# Shaping a minibinder against the mRNA interferase YafQ

The target is the mRNA interferase YafQ from Gammaproteobacteria: MKKISVSNQCKRDIRSHYLQLITPEWAEVLHTLCQGLPLPERYRDYALSGDLQGLRDCHVKPDLVLLYRRGEKAIELVRLGSHSELGIG

The starting binder is: GDEDEEIFIPELGPFEGYAYVKLYSGILRFLIEKVENLKKKGYSKEEAIKIVMEIFDEILEVIKKAGIKEAEEKIEKIKKKIEEELKKQ

Structure prediction before any mutation:
Amino acid sequence: MKKISVSNQCKRDIRSHYLQLITPEWAEVLHTLCQGLPLPERYRDYALSGDLQGLRDCHVKPDLVLLYRRGEKAIELVRLGSHSELGIG
Amino acid sequence: GDEDEEIFIPELGPFEGYAYVKLYSGILRFLIEKVENLKKKGYSKEEAIKIVMEIFDEILEVIKKAGIKEAEEKIEKIKKKIEEELKKQ
């Protein structure tokens, strides 16, 4: 099982969204990532490129995006929010 | 109240309490399905519940790392109620 790391910005994102953590979608996404397993296709998980190299984008819900990083020993939660909040899409 | 399958968590306040009731029902149904799937794979009921409650502990870890003390207490209470309900199933 991988450990969980939370960036400072993501801590602020979580304060705005913490009720969404009590959902089946979040539970499945987080647990799957902690197991080091690929996410089901419905979460639209993909690697980012360019100056965001090393980060991944997945859709916990259609308008709830998790930006995260896969480490060898940890999953780093980098951002959590709507497309509008994250400035994407 | 106590006699209904609905769960009120009065400590969360009127507005947040309603939101947690709706979220509780959704996450509980999800966790019941996970327990049943594990039992189909040969896990005992007790072992399946233990595995499923680890999923909830990952949610708590994120909330703890985000430093949201008020949510931490509320979600601990939700965790206890979920575990009690899974044992009754």

All structures and binding outcomes here are computed by a model, and none is measured in an experiment.

## The binder's second and third helices and the following loop

What happens when the starting binder changes Y to F at position 20, E to D at 58, E to S at 61 and K to A at 65?

Result: Computed binding goes down sharply, so the start remains the incumbent, the best design so far. In the third helix, the shorter D58 loses E58's hydrogen bond to target H31, while A65 loses K65's to the backbone of target I4. S61 only grazes I4, and F20, in the second helix, lets go of target L19.

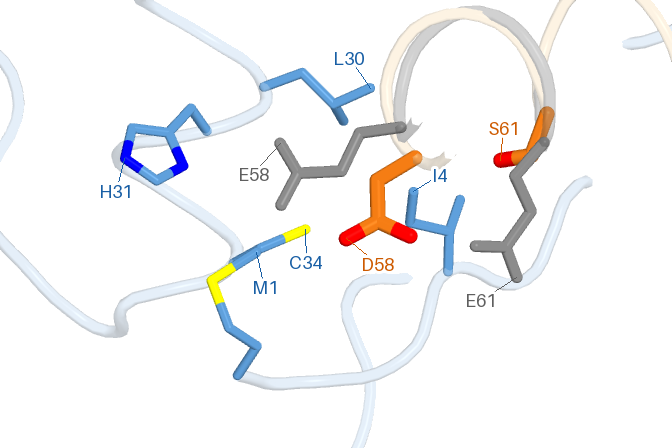
E to D at position 58 and E to S at 61 near target I4 and H31, with old side chains gray, new ones orange and target residues blue. The close-ups each come from a single predicted structure, whose polar contacts are dashed; the discussion ignores those that don't recur across predictions.

How does the binder fare with E to R at position 16, Y to K at 20, F to D at 56 and K to H at 65?

Result: Predicted binding is greatly reduced, and the mutant cannot be placed reliably. Binder Y20 ordinarily rests on target L19 and I22, a greasy patch that may suit lysine poorly.

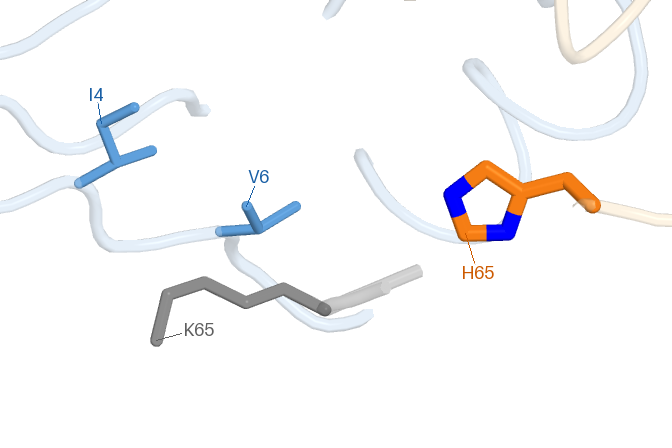
K to H at position 65, overlaid on the incumbent's pose beside target I4 and V6.

What about I to A at position 27, F to Y at 56 and I to W at 68?

Result: These changes are predicted to diminish binding severely, leaving the arrangement uncertain. Alanine may fall short of target I22 and T23, which binder I27 covers. Tryptophan may crowd the spot where loop residue I68 meets target I14, R15 and Y18.

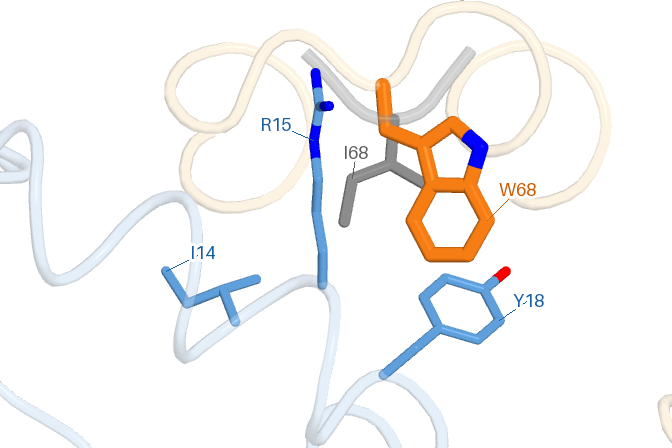
I to W at position 68, with target I14, R15 and Y18.

What follows from G to Y at position 26, F to V at 30, K to G at 34 and F to I at 56?

Result: Computed binding drops steeply, with no dependable docking. The incumbent's F30 spans target P24, A27 and E28, probably too much surface for valine, and glycine could also loosen the second helix.

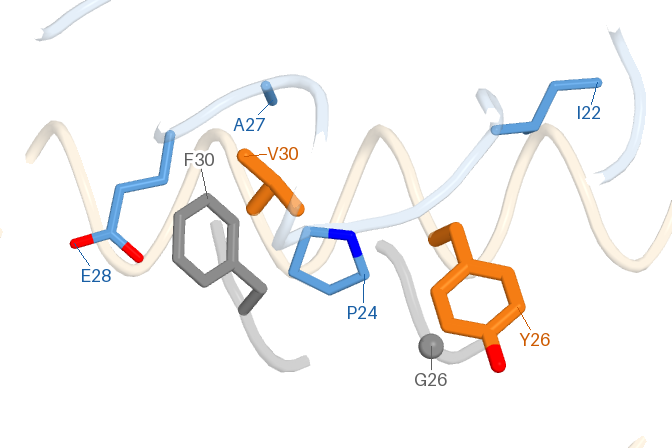
F to V at position 30 and G to Y at 26, near target P24, A27 and E28.

## Around target A27 and H31

Where do L to A at position 23, I to K at 51 and I to Y at 55 lead?

Result: Predicted binding is improved, and this mutant becomes the incumbent. Binder Y55 meets target A27 and H31 as isoleucine does, perhaps covering them better with its ring. Binder A23 keeps target I22 but gives up L19, and K51 makes no lasting contact, so the source of the gain is unclear.

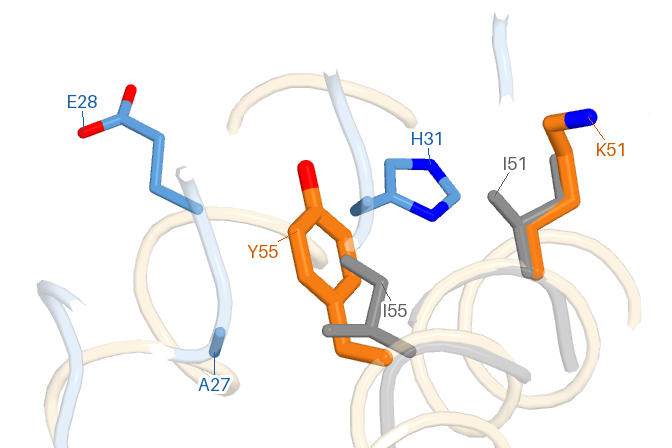
I to Y at position 55 and I to K at 51, with target A27, E28 and H31.

How does this incumbent respond to A to L at position 23, Y to R at 55, E to Q at 58 and K to L at 65?

Result: Computed binding goes down. Binder R55 loses target A27, and Q58 loses target I4 while retaining the hydrogen bond to H31. The two leucines add contacts with target L19 and I4, apparently too little to compensate.

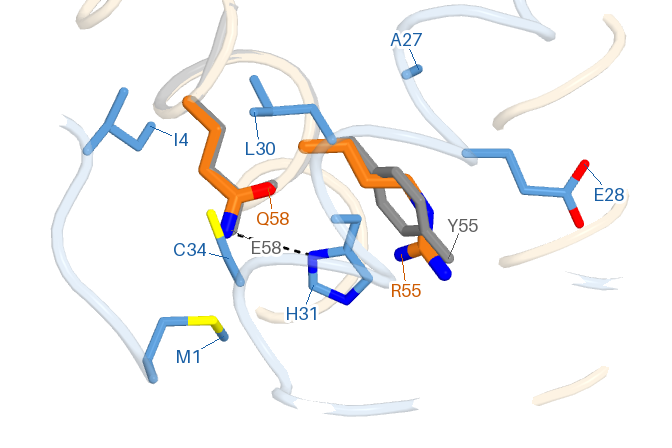
E to Q at position 58 and Y to R at 55, around target A27 and H31.

What comes of M to K at position 53, E to Q at 58, V to S at 62 and K to E at 65?

Result: Predicted binding is reduced. Here binder Q58 lacks the hydrogen bond to target H31. Binder S62 gains one to target W26 but sheds valine's nonpolar contacts with I4, I14, L21 and L77. Either loss could contribute.

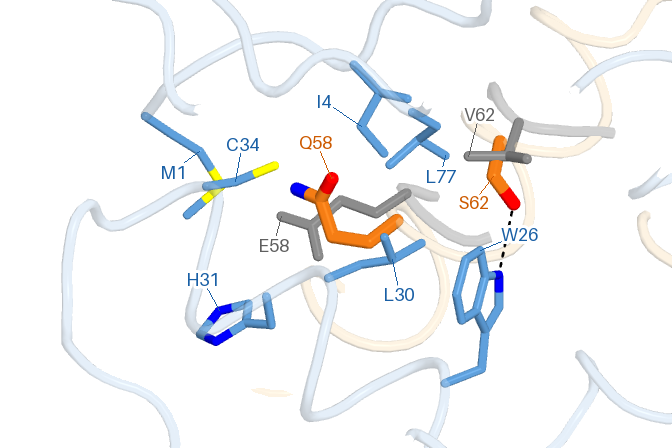
E to Q at position 58 and V to S at 62, near target W26 and H31.

What if the changes are A to L at position 23, Y to I at 55 and E to A at 58?

Result: Computed binding falls a long way. The first two changes restore starting residues, while binder A58 reaches only target L30, abandoning I4, H31 and C34. As with aspartate, the side chain seems too short, although the reversions may share the blame.

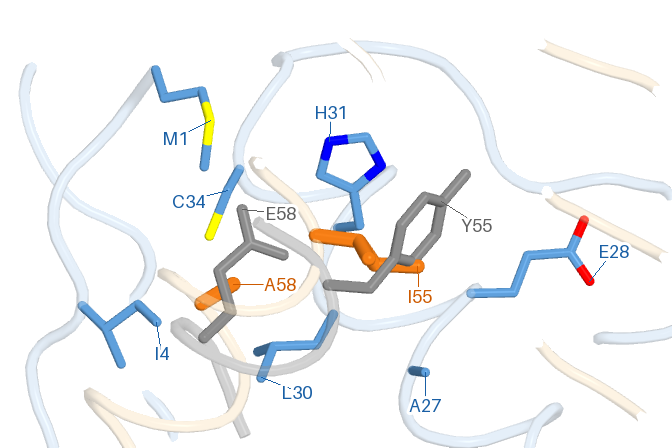
E to A at position 58 and Y to I at 55, beside target A27, L30 and H31.

And V to I at position 35, Y to I at 55, E to Q at 58 and A to P at 71?

Result: The combination is predicted to diminish binding. Binder Q58 hydrogen-bonds to target H31 but again loses I4. Binder P71 still touches target Y18, though proline may strain the fourth helix.

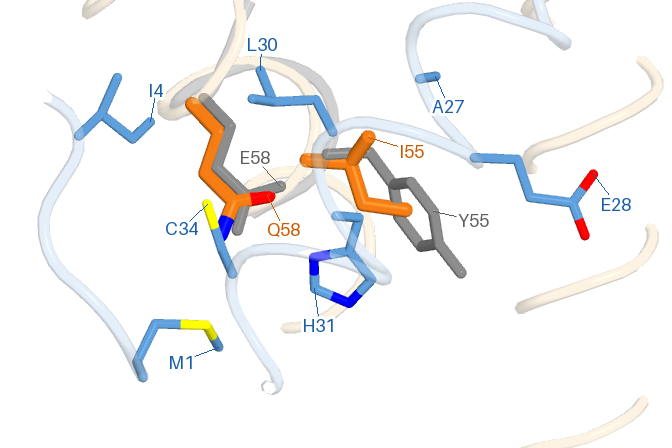
E to Q at position 58 and Y to I at 55, with target I4, A27 and H31.

What is the effect of Y to F at position 55, I to R at 59 and I to V at 68?

Result: Predicted binding is much reduced, and no trustworthy complex emerges. The incumbent's I59 lies against target L21 and A27, so burying a charge there is a plausible cause.

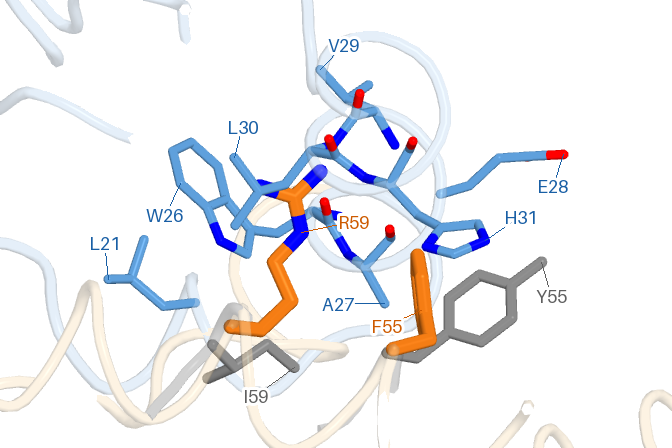
I to R at position 59 and Y to F at 55, overlaid on the incumbent's pose near target L21, A27 and H31.

How do L to F at position 12, S to K at 25, E to R at 58 and I to L at 78 play out?

Result: Computed binding goes up, and all four changes enter the incumbent. Binder R58 hydrogen-bonds to target H31 and lies along M1, L30 and C34, which suits a long side chain with a polar tip. Binder K34 also gains a salt bridge to target E28. The other changed residues have little or no target contact, making R58 the likeliest contributor, though it is not tested alone.

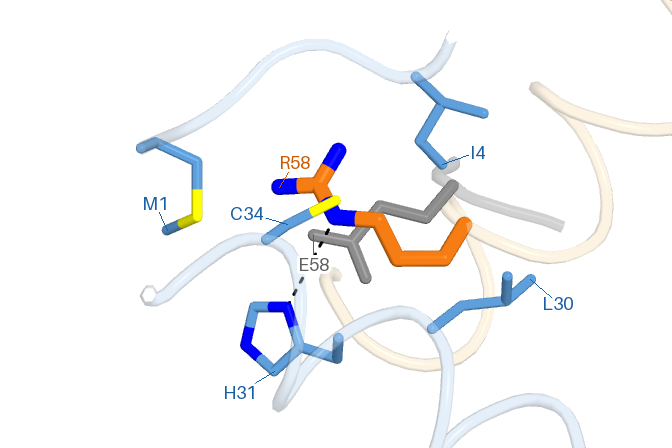
E to R at position 58, among target M1, I4, L30, H31 and C34.

## From the target's first strand to E28

What happens with G to L at position 26, E to M at 61, A to I at 66 and I to Y at 68?

Result: Predicted binding is reduced substantially. Binder Y68 and V62 both lose target I14, and the salt bridge to target E28 disappears. Although the backbone of binder I66 gains a hydrogen bond to target R15, extra bulk around the loop may disturb the fit.

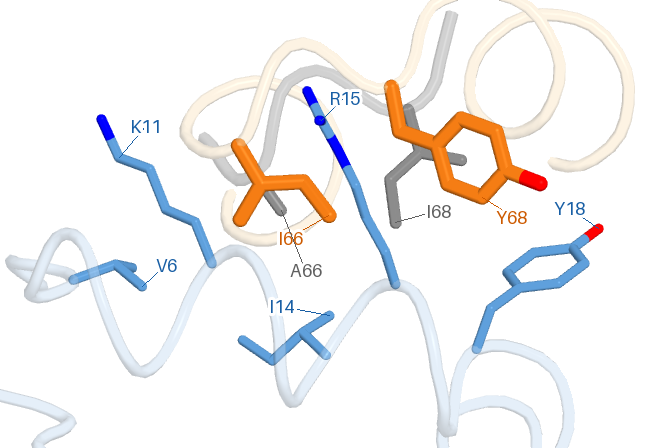
A to I at position 66 and I to Y at 68, near target K11, I14, R15 and Y18.

How about A to I at position 23, K to E at 34, F to M at 56 and I to E at 68?

Result: Computed binding declines. Reversing the charge at binder position 34 removes the salt bridge to target E28. Binder E68 keeps target R15 but loses I14 and Y18, which probably prefer a nonpolar partner.

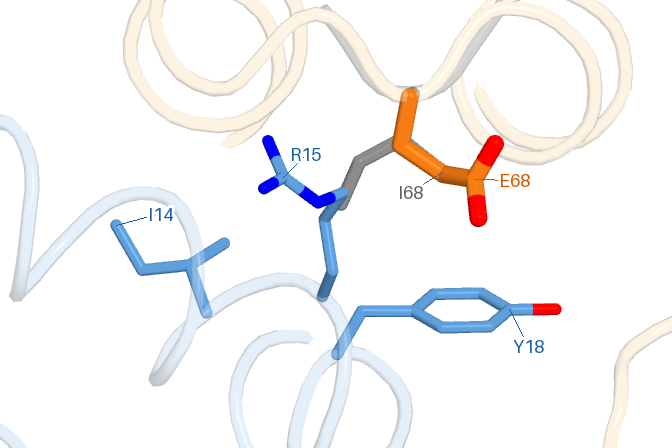
I to E at position 68, beside target I14, R15 and Y18.

What do G to S at position 26, I to L at 27, V to A at 52 and Y to R at 55 do?

Result: Predicted binding is essentially unchanged, and the incumbent stays. Binder S26 and L27 settle against target P24, while R55 loses target A27 and E28 and the K34 salt bridge breaks. These gains and losses may cancel.

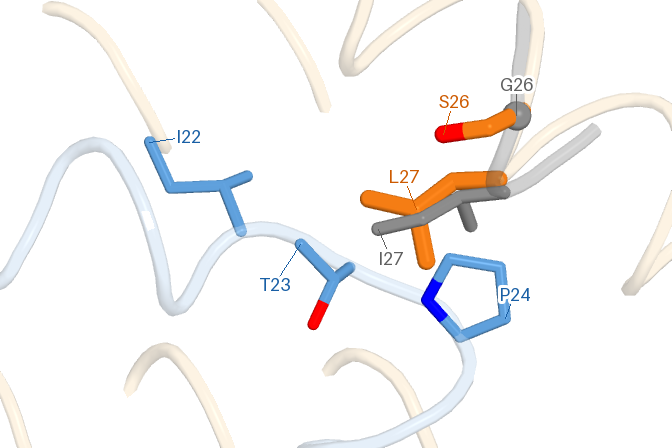
I to L at position 27 and G to S at 26, with target I22, T23 and P24.

Where does the binder stand with P to R at position 10, V to S at 62, K to L at 65 and E to K at 76?

Result: These changes are predicted to boost binding, and all are kept. Binder S62 trades contacts with target I4, I14 and L30 for a hydrogen bond to W26, which binder I59 now touches too. Binder L65 loses lysine's hydrogen bond but offers target I4 and V6 a nonpolar surface, while R10 and K76 make no stable contact. Both S62 and L65 also appear in losing mutants, so their value may depend on their neighbors.

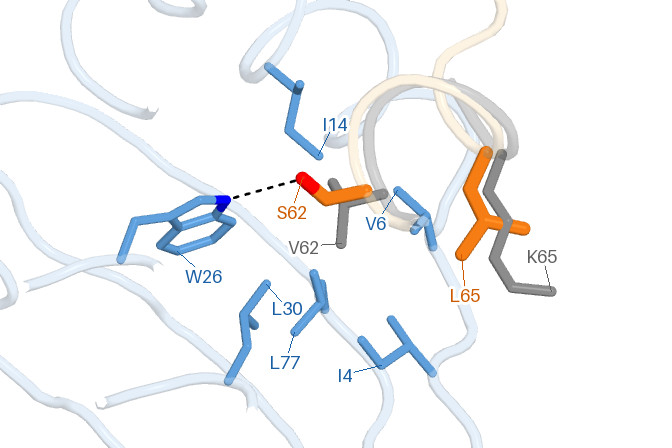
V to S at position 62 and K to L at 65, near target I4, V6 and W26.

What follows from A to L at position 23, Y to I at 55 and A to K at 66?

Result: Computed binding goes down heavily, and the mutant's placement is unresolved. The incumbent's A66 sits against target K11 and I14, where lysine could bring crowding and charge repulsion. The two reversions also occur in an earlier large loss, so lysine may not act alone.

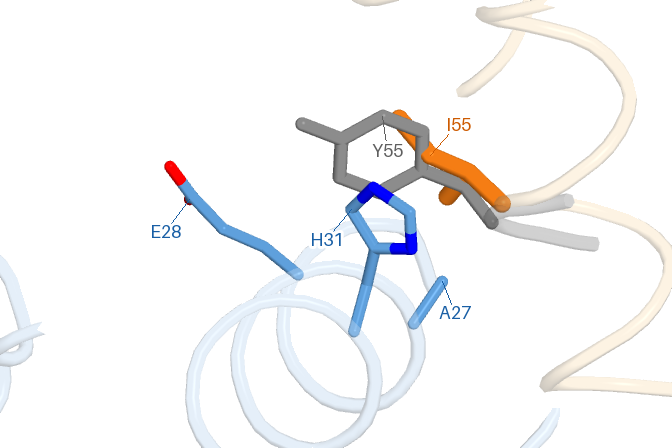
Y to I at position 55, with target A27, E28 and H31.

## The whole interface

The best design is the mutant that brings in R10, S62, L65 and K76, and its predicted binding is far better than the start's: GDEDEEIFIREFGPFEGYAYVKAYKGILRFLIEKVENLKKKGYSKEEAIKKVMEYFDRILESIKLAGIKEAEEKIKKLKKKIEEELKKQ

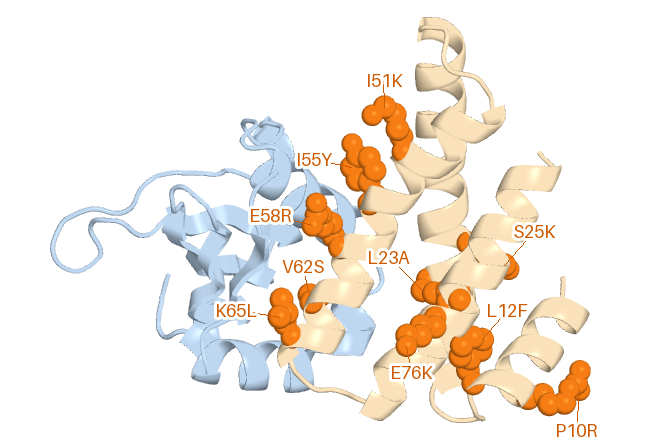
The final complex, with the target pale blue, the binder pale orange and side chains that differ from the start as orange spheres.

Because every mutant combines changes, the preferences of single positions are inferences. Along the binder's third helix, the predictions favor tyrosine at 55 over target A27, E28 and H31, and a long hydrogen-bonding residue at 58, such as arginine, reaching H31. They also favor nonpolar I59 and, in this setting, small polar S62 beside target W26, with L65 on target I4 and V6.

Around that helix, the favored binder keeps a small A66 and an aliphatic I68 against target I14. Its Y20, A23, I27 and F30 cover the target from L19 to P24, and its positive K34 pairs with target E28.

The predictions disfavor mutants with a short side chain at binder position 58, a charge at 20, 59 or 68, added bulk at 66 or 68, or a smaller residue at 27 or 30.